Refining an antibody Fv against a rhodanese-like protein

Target, a rhodanese-like domain-containing protein from Flavobacteriaceae: MTIASGSIWHSFLEQDANPEVLYVKSENEPEGTTRFGALSIPLHNTKSFKRTIENLDKQKHYYVYSKSGKSGAIACQNMEDAGFVETINLNGGIANF

Starting antibody Fv: VH: QVQLVQSGAEVKKPGSSVKVSCKASGGRISKYVISWVRQAPGQGLEWMGWIILSLEMLNYAQKFQGRVIITADESSNTAYMELNSLKSEDTAVYYCAKNLNGSGPKTIGDLTIDFGIWGQGTMVTVSS VL: DIVLTQTPLSLPVSLGDQASISCRSSQSLLNSNGNDKLHWYLQKPGQSPKLLIYKASNRASGVPDRFSGSGSGTDFTLKISRVEAEDLGVYFCSQSYSLSRITFGAGTKLELK

Modelled complex:
């Protein structure tokens, strides 16, 4: 998976003609405000996660963030395995905004 | 003219680690996409990952995720690939390569990973 | 994974022959910018691979005019108009459409009859 620093992740997102943003939650995270118009997706519910990504446009570029970057990394790998063309994980998660 | 010169051949035991170096001359390593590709004897080519130091971007192939560490040091103009938990199947020639163009992309779609210039290769033999 | 299928796997030739090598992708390699992210390499015996063609049809610096690349989307061809002895070796296609899923074809060995 592609991992990028906060400044590059954000800069590429702003310039991208075909982006989507995902906020990936782990099982122990409370509900919170999303940024960049992100779709919030819980990773721990495997059936819900798989159904959600099945309905997404796999040809878009997915800018993924999570609390620490760990859940985002897992989600990016699952999406790549499902044939998504491009996932970019925010290194270090929310703290690196 | 950019050149990539790699460290010498290594013989390793299963379960150990190897760290291969790739020193650039004629250009700055931080500007390039530096990729690592391996070739087992008599086999095809297998991509392992890449780094772009100036953009703080990194990518590992899924097959090597958790075993490979790719780094670069601008002060020595050198990239490194470390492969951990070696198995006999890891016996291969390991190449570093740089992309043709070192310009900074503005978008993810502008980034092209090609192997414009190759190092000479480093043979790593893993034997019990 | 994006699978690249090369045909033939072995191509016996006489010097001076025209040679044609196919690379077929399991999905389109044409990105939104109009670039096919498909590249061709030659590996001569005992040497590192060398880039021949990038982005389907662009010859790398120093590559002779007898090499040409064509195709778009899923089907790509490398042609050698007149094979010379220095052209013998293994030809690989590679794709970089996805930054995380860079793959190679299995190779085509160009060899003398």
């Amino acid at each position: 998976m592609t991992i990028a620093s906060g400044s590059i992740w954000h800069s590429f997102l702003e310039q991208d003609a075909n982006p989507e943003v995902l906020y990936v939650k782990s099982e122990n995270e409370p509900e919170g405000t999303t940024r960049f118009g992100a779709l919030s997706i819980p990773l721990h519910n495997t059936k819900s996660f798989k159904r959600t990504i099945e309905n997404l446009d796999k040809q878009k570029h997915y800018y993924v963030y999570s609390k620490s970057g760990k859940s985002g990394a897992i989600a990016c790998q699952n999406m790549e395995d499902a044939g998504f063309v491009e996932t970019i994980n925010l290194n270090g998660g929310i703290a690196n905004f | 003219q950019v050149q990539l010169v790699q460290s010498g051949a290594e013989v390793k035991k299963p379960g150990s680690s190897v760290k291969v170096s790739c020193k650039a001359s004629g250009g700055r390593i931080s500007k390039y996409v530096i990729s690592w590709v391996r070739q087992a004897p008599g086999q095809g080519l297998e991509w392992m990952g890449w780094i772009i130091l100036s953009l703080e971007m990194l990518n590992y192939a899924q097959k090597f995720q958790g075993r490979v560490i790719i780094t670069a040091d601008e002060s020595s103009n050198t990239a490194y690939m470390e492969l951990n938990s070696l198995k006999s199947e890891d016996t291969a020639v390991y190449y570093c390569a740089k992309n043709l163009n070192g310009s900074g992309p503005k978008t993810i779609g502008d980034l092209t990973i090609d192997f414009g210039i190759w190092g000479q290769g480093t043979m790593v033999t893993v034997s019990s | 994974d994006i699978v690249l299928t090369q045909t033939p796997l072995s191509l016996p030739v006489s010097l001076g022959d025209q040679a044609s090598i196919s690379c077929r992708s399991s999905q389109s390699l044409l990105n939104s910018n109009g670039n096919d992210k498909l590249h061709w390499y030659l590996q001569k015996p005992g040497q590192s691979p060398k880039l021949l063609i990038y982005k389907a049809s662009n010859r790398a610096s120093g590559v002779p005019d007898r090499f040409s690349g064509s195709g778009s989307g899923t089907d790509f061809t490398l042609k050698i108009s007149r094979v010379e002895a220095e052209d013998l070796g293994v030809y690989f296609c590679s794709q970089s459409y996805s930054l995380s899923r860079i793959t190679f074809g299995a190779g085509t060995k160009l060899e003398l009859k």

The site combines the target's N-terminal stretch (Met1 to Ser5), a helix bearing Ile8, Phe12 and Gln15, and a partly acidic patch from Gln77 to Ile88. Heavy-chain CDR-H2 lies along the N-terminal stretch, CDR-H3 meets the helix, and light-chain CDR-L3 covers much of the patch. Numbering runs sequentially along each chain, without antibody conventions. All structures and effects here come from computation, not experiment. Each mutant is built on the working design, the best so far.

With heavy-chain P105A and T107R, the predicted interaction gains strength over the starting design. Thr107 rests against the target's Gln15, while the longer arginine also hydrogen bonds to that residue's backbone. Ala105 only grazes the target's Phe12, as proline does. The new bond may explain the gain, though the swaps are not tested apart. Both enter the working design.

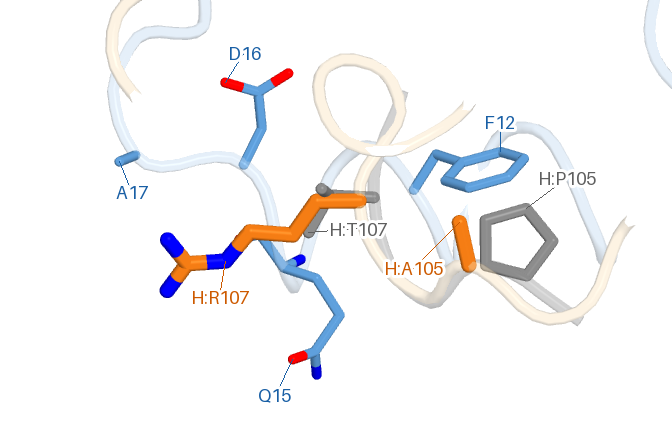
Heavy-chain T107R and P105A near the target's Phe12 and Gln15, with old side chains gray, new ones orange and target residues blue. Only one of the repeated predictions is pictured each time, with dashes for its possible hydrogen bonds; the description keeps to bonds found in a majority of the models.

Against the target, the light-chain L99F and R101Y mutant is predicted to perform far worse than the working design. Leu99 normally lies against the target's Glu86 and bonds to it through its own backbone, while Arg101 bonds to the backbone of the target's Phe84. Two rings may crowd this loop, but the mutant cannot be placed reliably, so the cause is uncertain. Both swaps are dropped.

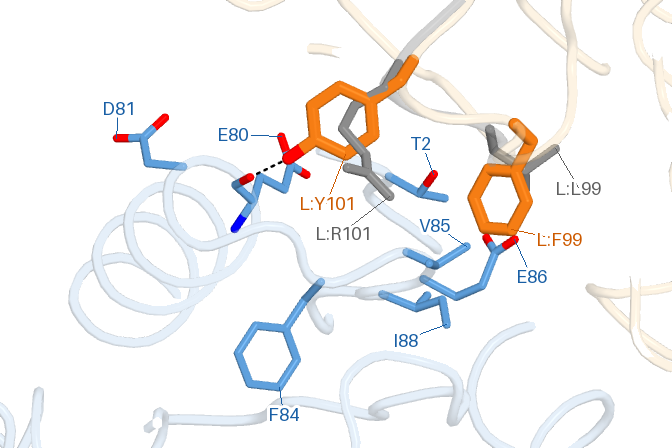
Light-chain R101Y and L99F near the target's Glu80, Phe84 and Glu86.

Heavy-chain L58W appears favorable to predicted binding. Leu58 engages the target only through a backbone hydrogen bond with Ile3. Tryptophan keeps that bond and lays its broad ring against the target's Ile3 and Asn91, apparently covering surface that leucine leaves unused. Trp58 joins the working design.

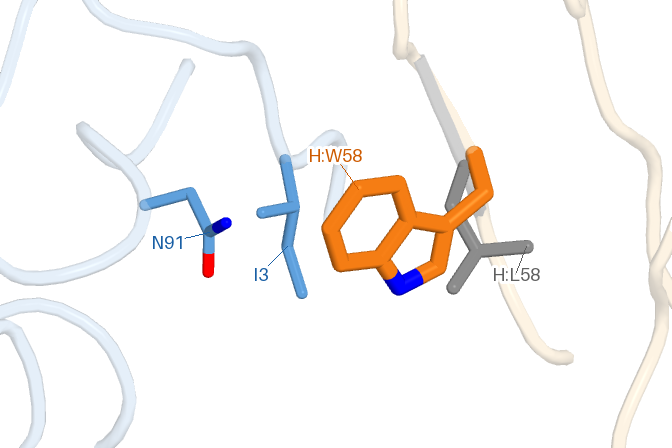
Heavy-chain L58W beside the target's Ile3 and Asn91.

In the mutant with heavy-chain W58L and light-chain R101E, modelled recognition of the target is much poorer. Restoring leucine gives up the ring's contacts with the target's Ile3 and Asn91. Arg101 sits just within reach of the target's Glu80, whereas glutamate finds no lasting partner. Repulsion between the two acids plausibly compounds the lost packing. Neither swap is kept.

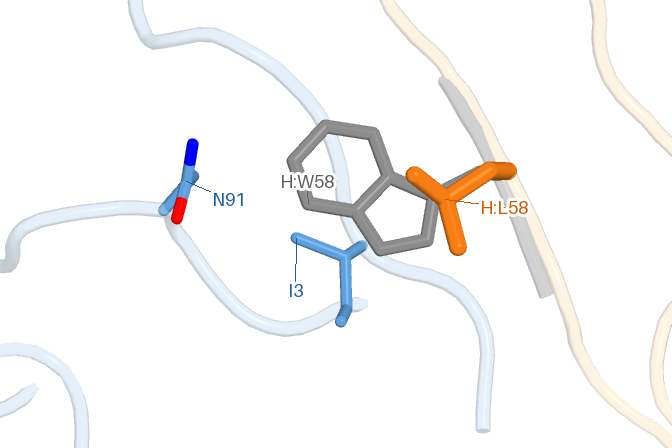
Heavy-chain W58L beside the target's Ile3 and Asn91.

With heavy-chain L111F, the predicted interaction keeps roughly the strength of the working design. Leucine skims the target's Phe12, while phenylalanine settles against it, and heavy-chain Glu56 gains a hydrogen bond to the target's Ser5. These added contacts bring no clear benefit, so Leu111 stays.

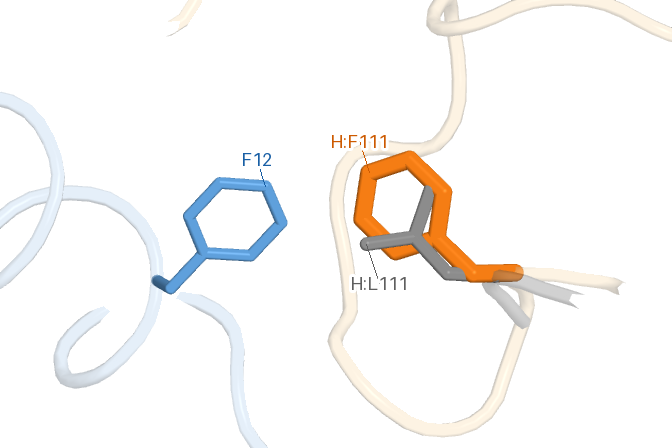
Heavy-chain L111F beside the target's Phe12.

The light-chain S98Y mutant is expected to perform far worse against the target. Both serine and tyrosine contact the target's Val85. Tyrosine also bonds to the target's Gln59, but light-chain Tyr97 loses its own bond there, and heavy-chain Leu55 and Asn59 lose packing with the target's Phe12 and Met1. The bulky ring seems to unsettle the wider interface, and the swap is discarded.

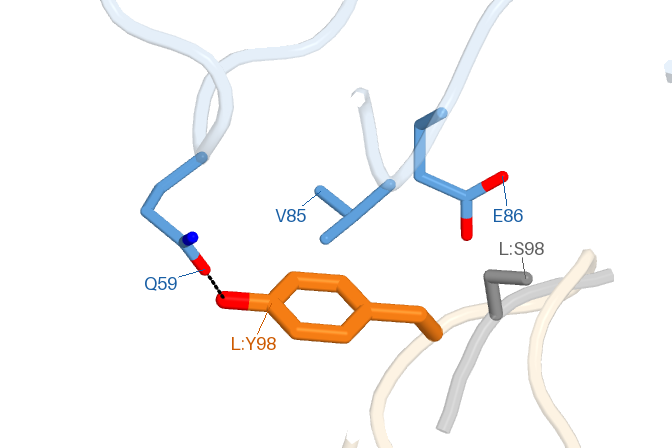
Light-chain S98Y near the target's Gln59, Val85 and Glu86.

Together, heavy-chain A105V and K106V seem inconsequential for predicted binding. Val105 meets the target's Phe12 more fully than alanine, while position 106 remains at the fringe of the target's Phe12 and Gln15 with either side chain. Extra hydrophobic contact around Phe12 again earns little, and the working design is unchanged.

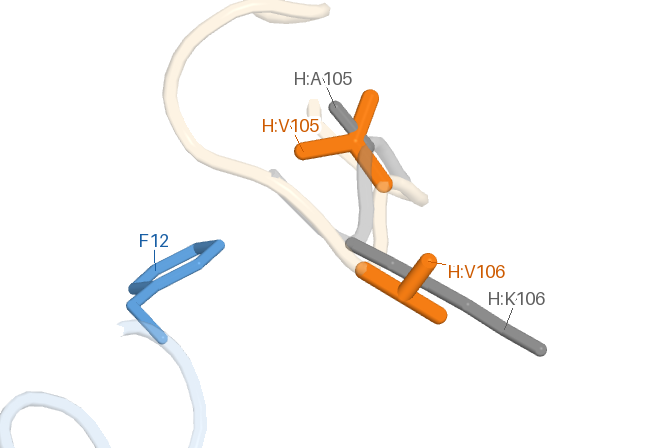
Heavy-chain K106V and A105V near the target's Phe12.

With heavy-chain N59F and I108M, computed recognition is much poorer. Asn59 normally touches the target's Met1 and hydrogen bonds to Thr2, which a phenylalanine side chain cannot do. Ile108 nestles among the target's Phe12, His61 and Ile88, where flexible methionine may fit less snugly. No dependable binding arrangement emerges to show which change matters more, and both are dropped.

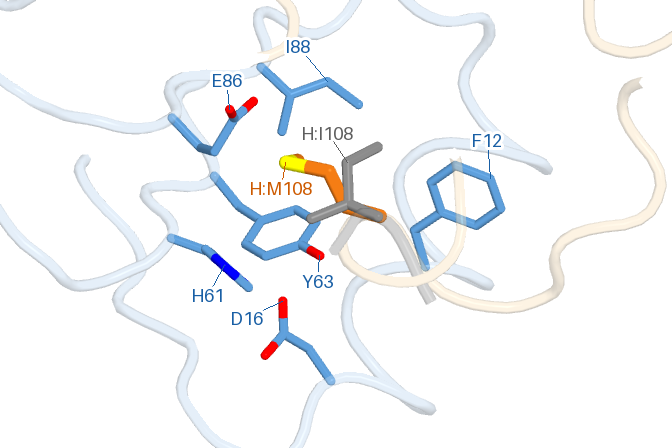
Heavy-chain I108M among the target's Phe12, His61, Tyr63 and Ile88.

With heavy-chain R107P and light-chain S98R, the predicted interaction loses a great deal of strength. Proline still touches the target's Gln15 but cannot donate a hydrogen bond to its backbone. Arg98 keeps serine's contact with the target's Val85 and adds bonds to the Glu80 and Phe84 backbones, yet heavy-chain Ile108 loses contact with the target's Ile88. A stiffened CDR-H3 or a crowded CDR-L3 could outweigh the new bonds. The pair is set aside.

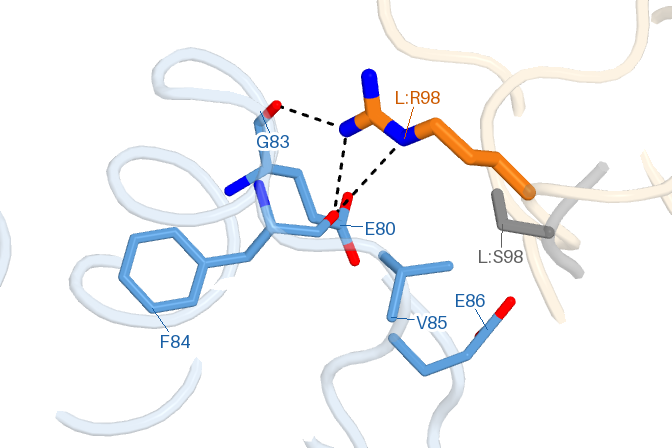
Light-chain S98R near the target's Glu80, Phe84 and Val85.

The heavy-chain R107F mutant is predicted to perform worse than the working design. Phenylalanine lies against the target's Gln15 and Asp16 but gives up arginine's bond to the Gln15 backbone, and heavy-chain Leu55 loses contact with the target's Phe12. This polar, acidic edge probably suits a long, positive side chain better than a hydrophobic ring. Arg107 stays.

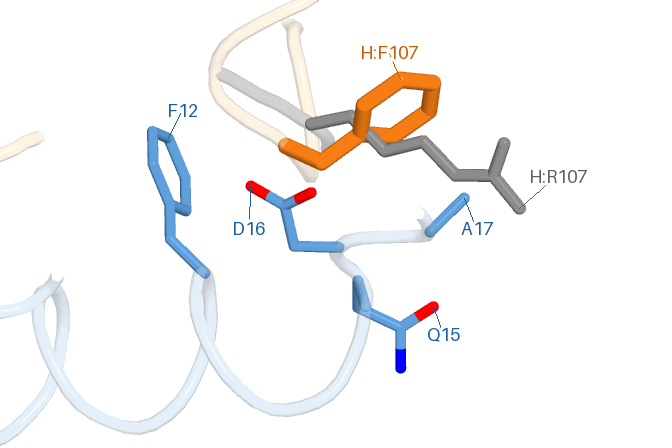
Heavy-chain R107F near the target's Gln15 and Asp16.

Light-chain Y97F and S100D together appear strongly unfavorable to predicted binding. Phenylalanine lacks the hydroxyl with which Tyr97 bonds to the target's Gln59. Ser100 bonds to the target's Glu80, so aspartate would replace a hydrogen-bond donor with a repelling charge. These explanations are tentative because the mutant has no trustworthy modelled position. Neither swap is retained.

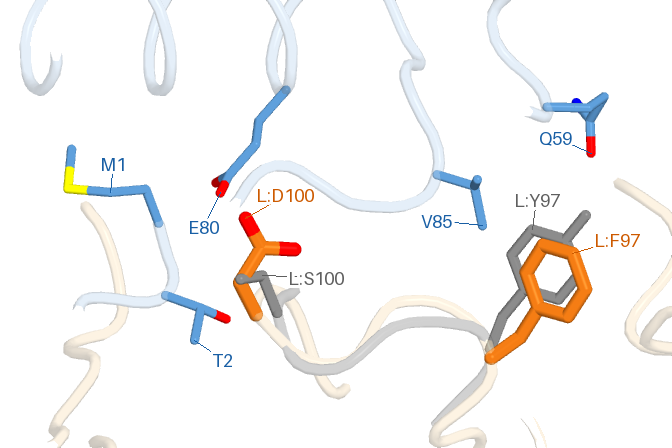
Light-chain S100D and Y97F, laid onto the earlier design's pose, near the target's Gln59, Glu80 and Val85.

In the light-chain N35E and R101W mutant, modelled recognition is better. Arg101 only brushes the target's Glu80, while tryptophan rests against both Glu80 and Gly83. Light-chain Ser98 also regains a bond to the backbone of the target's Val85. Position 35 has no persistent target contact before or after, making the ring the likelier contributor, though it is not tested alone. Both swaps are carried forward.

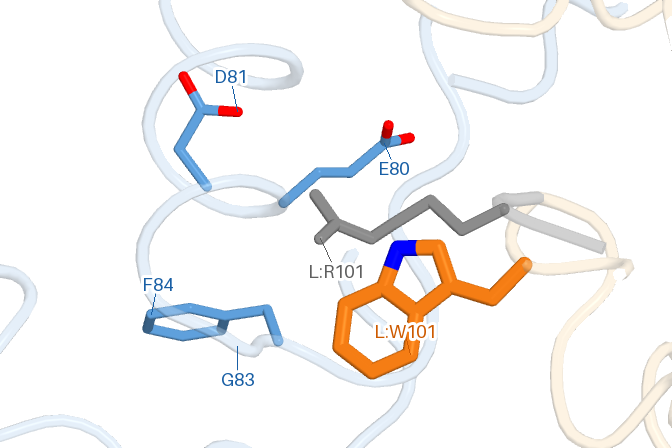
Light-chain R101W near the target's Glu80, Gly83 and Phe84.

With heavy-chain E56Y and light-chain S98D, the predicted interaction weakens sharply. Glu56 normally lies against the target's Ser5 and pairs with its backbone, while Ser98 bonds to the backbone of the target's Val85. Tyrosine adds bulk, and aspartate brings negative charge near the target's Glu86. Either could interfere, but the model finds no convincing placement, and both are dropped.

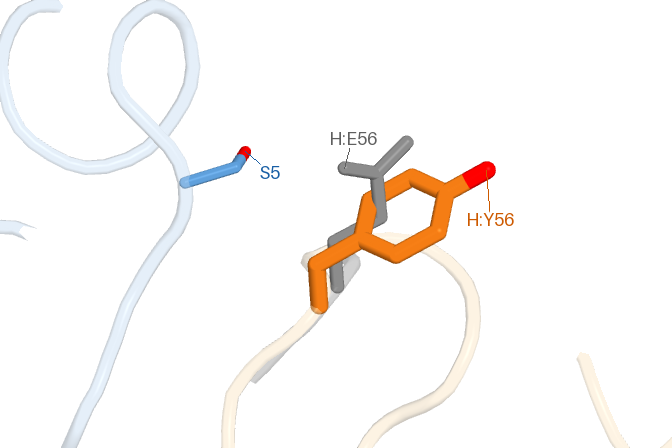
Heavy-chain E56Y, laid onto the earlier design's pose, beside the target's Ser5.

The mutant with heavy-chain L55R and light-chain L99I is expected to perform on par with the working design. Arg55 extends leucine's contact with the target's Ile8 to Phe12, and Ile99 preserves both interactions with the target's Glu86. Light-chain Ser98 and Ser100 gain hydrogen bonds, while heavy-chain Asn59 and Gln62 lose theirs to the target's Met1 and Gln77. The changes seem to cancel, and neither swap is adopted.

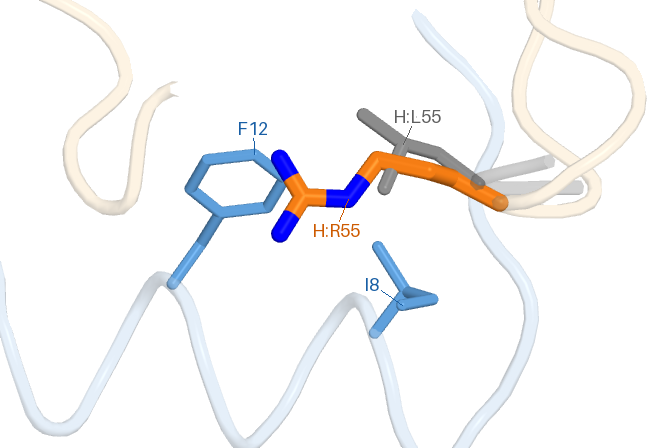
Heavy-chain L55R beside the target's Ile8 and Phe12.

Heavy-chain L53R, E56T and G109S together appear favorable to predicted binding. Thr56 keeps glutamate's contact and backbone bond with the target's Ser5, and positions 53 and 109 make no sustained target contact before or after. Light-chain Trp101 trades contact with the target's Gly83 for a bond to the Phe84 backbone, while heavy-chain Arg107 loses its bond to the target's Gln15. The contacts do not clearly explain the gain, though a more positive charge may suit this acidic site. All three swaps are kept.

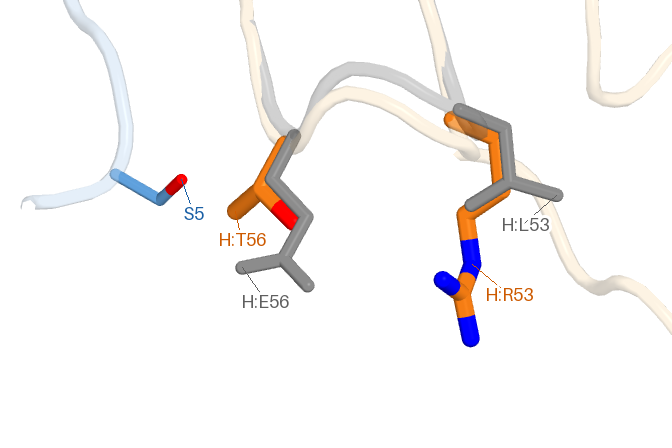
Heavy-chain E56T and L53R, with the target's Ser5.

The best design carries heavy-chain L53R, E56T, L58W, P105A, T107R and G109S with light-chain N35E and R101W. Its interface is confidently modelled, and it is predicted to bind far better than the starting antibody.

Final design: VH: QVQLVQSGAEVKKPGSSVKVSCKASGGRISKYVISWVRQAPGQGLEWMGWIIRSLTMWNYAQKFQGRVIITADESSNTAYMELNSLKSEDTAVYYCAKNLNGSGAKRISDLTIDFGIWGQGTMVTVSS VL: DIVLTQTPLSLPVSLGDQASISCRSSQSLLNSNGEDKLHWYLQKPGQSPKLLIYKASNRASGVPDRFSGSGSGTDFTLKISRVEAEDLGVYFCSQSYSLSWITFGAGTKLELK

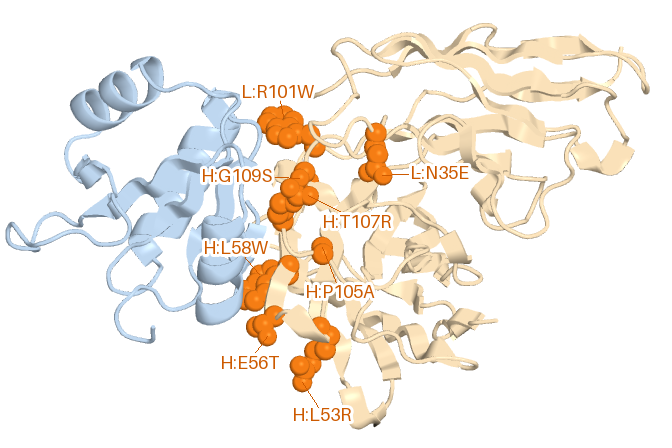
The whole final complex, with the target pale blue, the antibody pale orange and side chains that differ from the start as orange spheres.

Against this target, the predictions favor a heavy chain that pairs with the N-terminal backbone through positions 56, 58 and 59. They favor tryptophan at 58 to cover the target's Ile3 and Asn91, the only gain traced to a single swap, and arginine over phenylalanine at 107 beside the target's Gln15. The best design also retains polar Asn59 at the target's Thr2, with hydrophobic Met57 and Ile108 around its Phe12. Further packing against Phe12 offers little.

On the light chain, the predictions favor small serines at 98 and 100, leucine or isoleucine at 99 against the target's Glu86, and probably tryptophan at 101 over its Glu80, with Tyr97 retained beside its Val85. They argue against bulk at 98, even when it adds hydrogen bonds. Acidic side chains at 98, 100 and 101 also look worth avoiding, although each is tested only alongside another swap.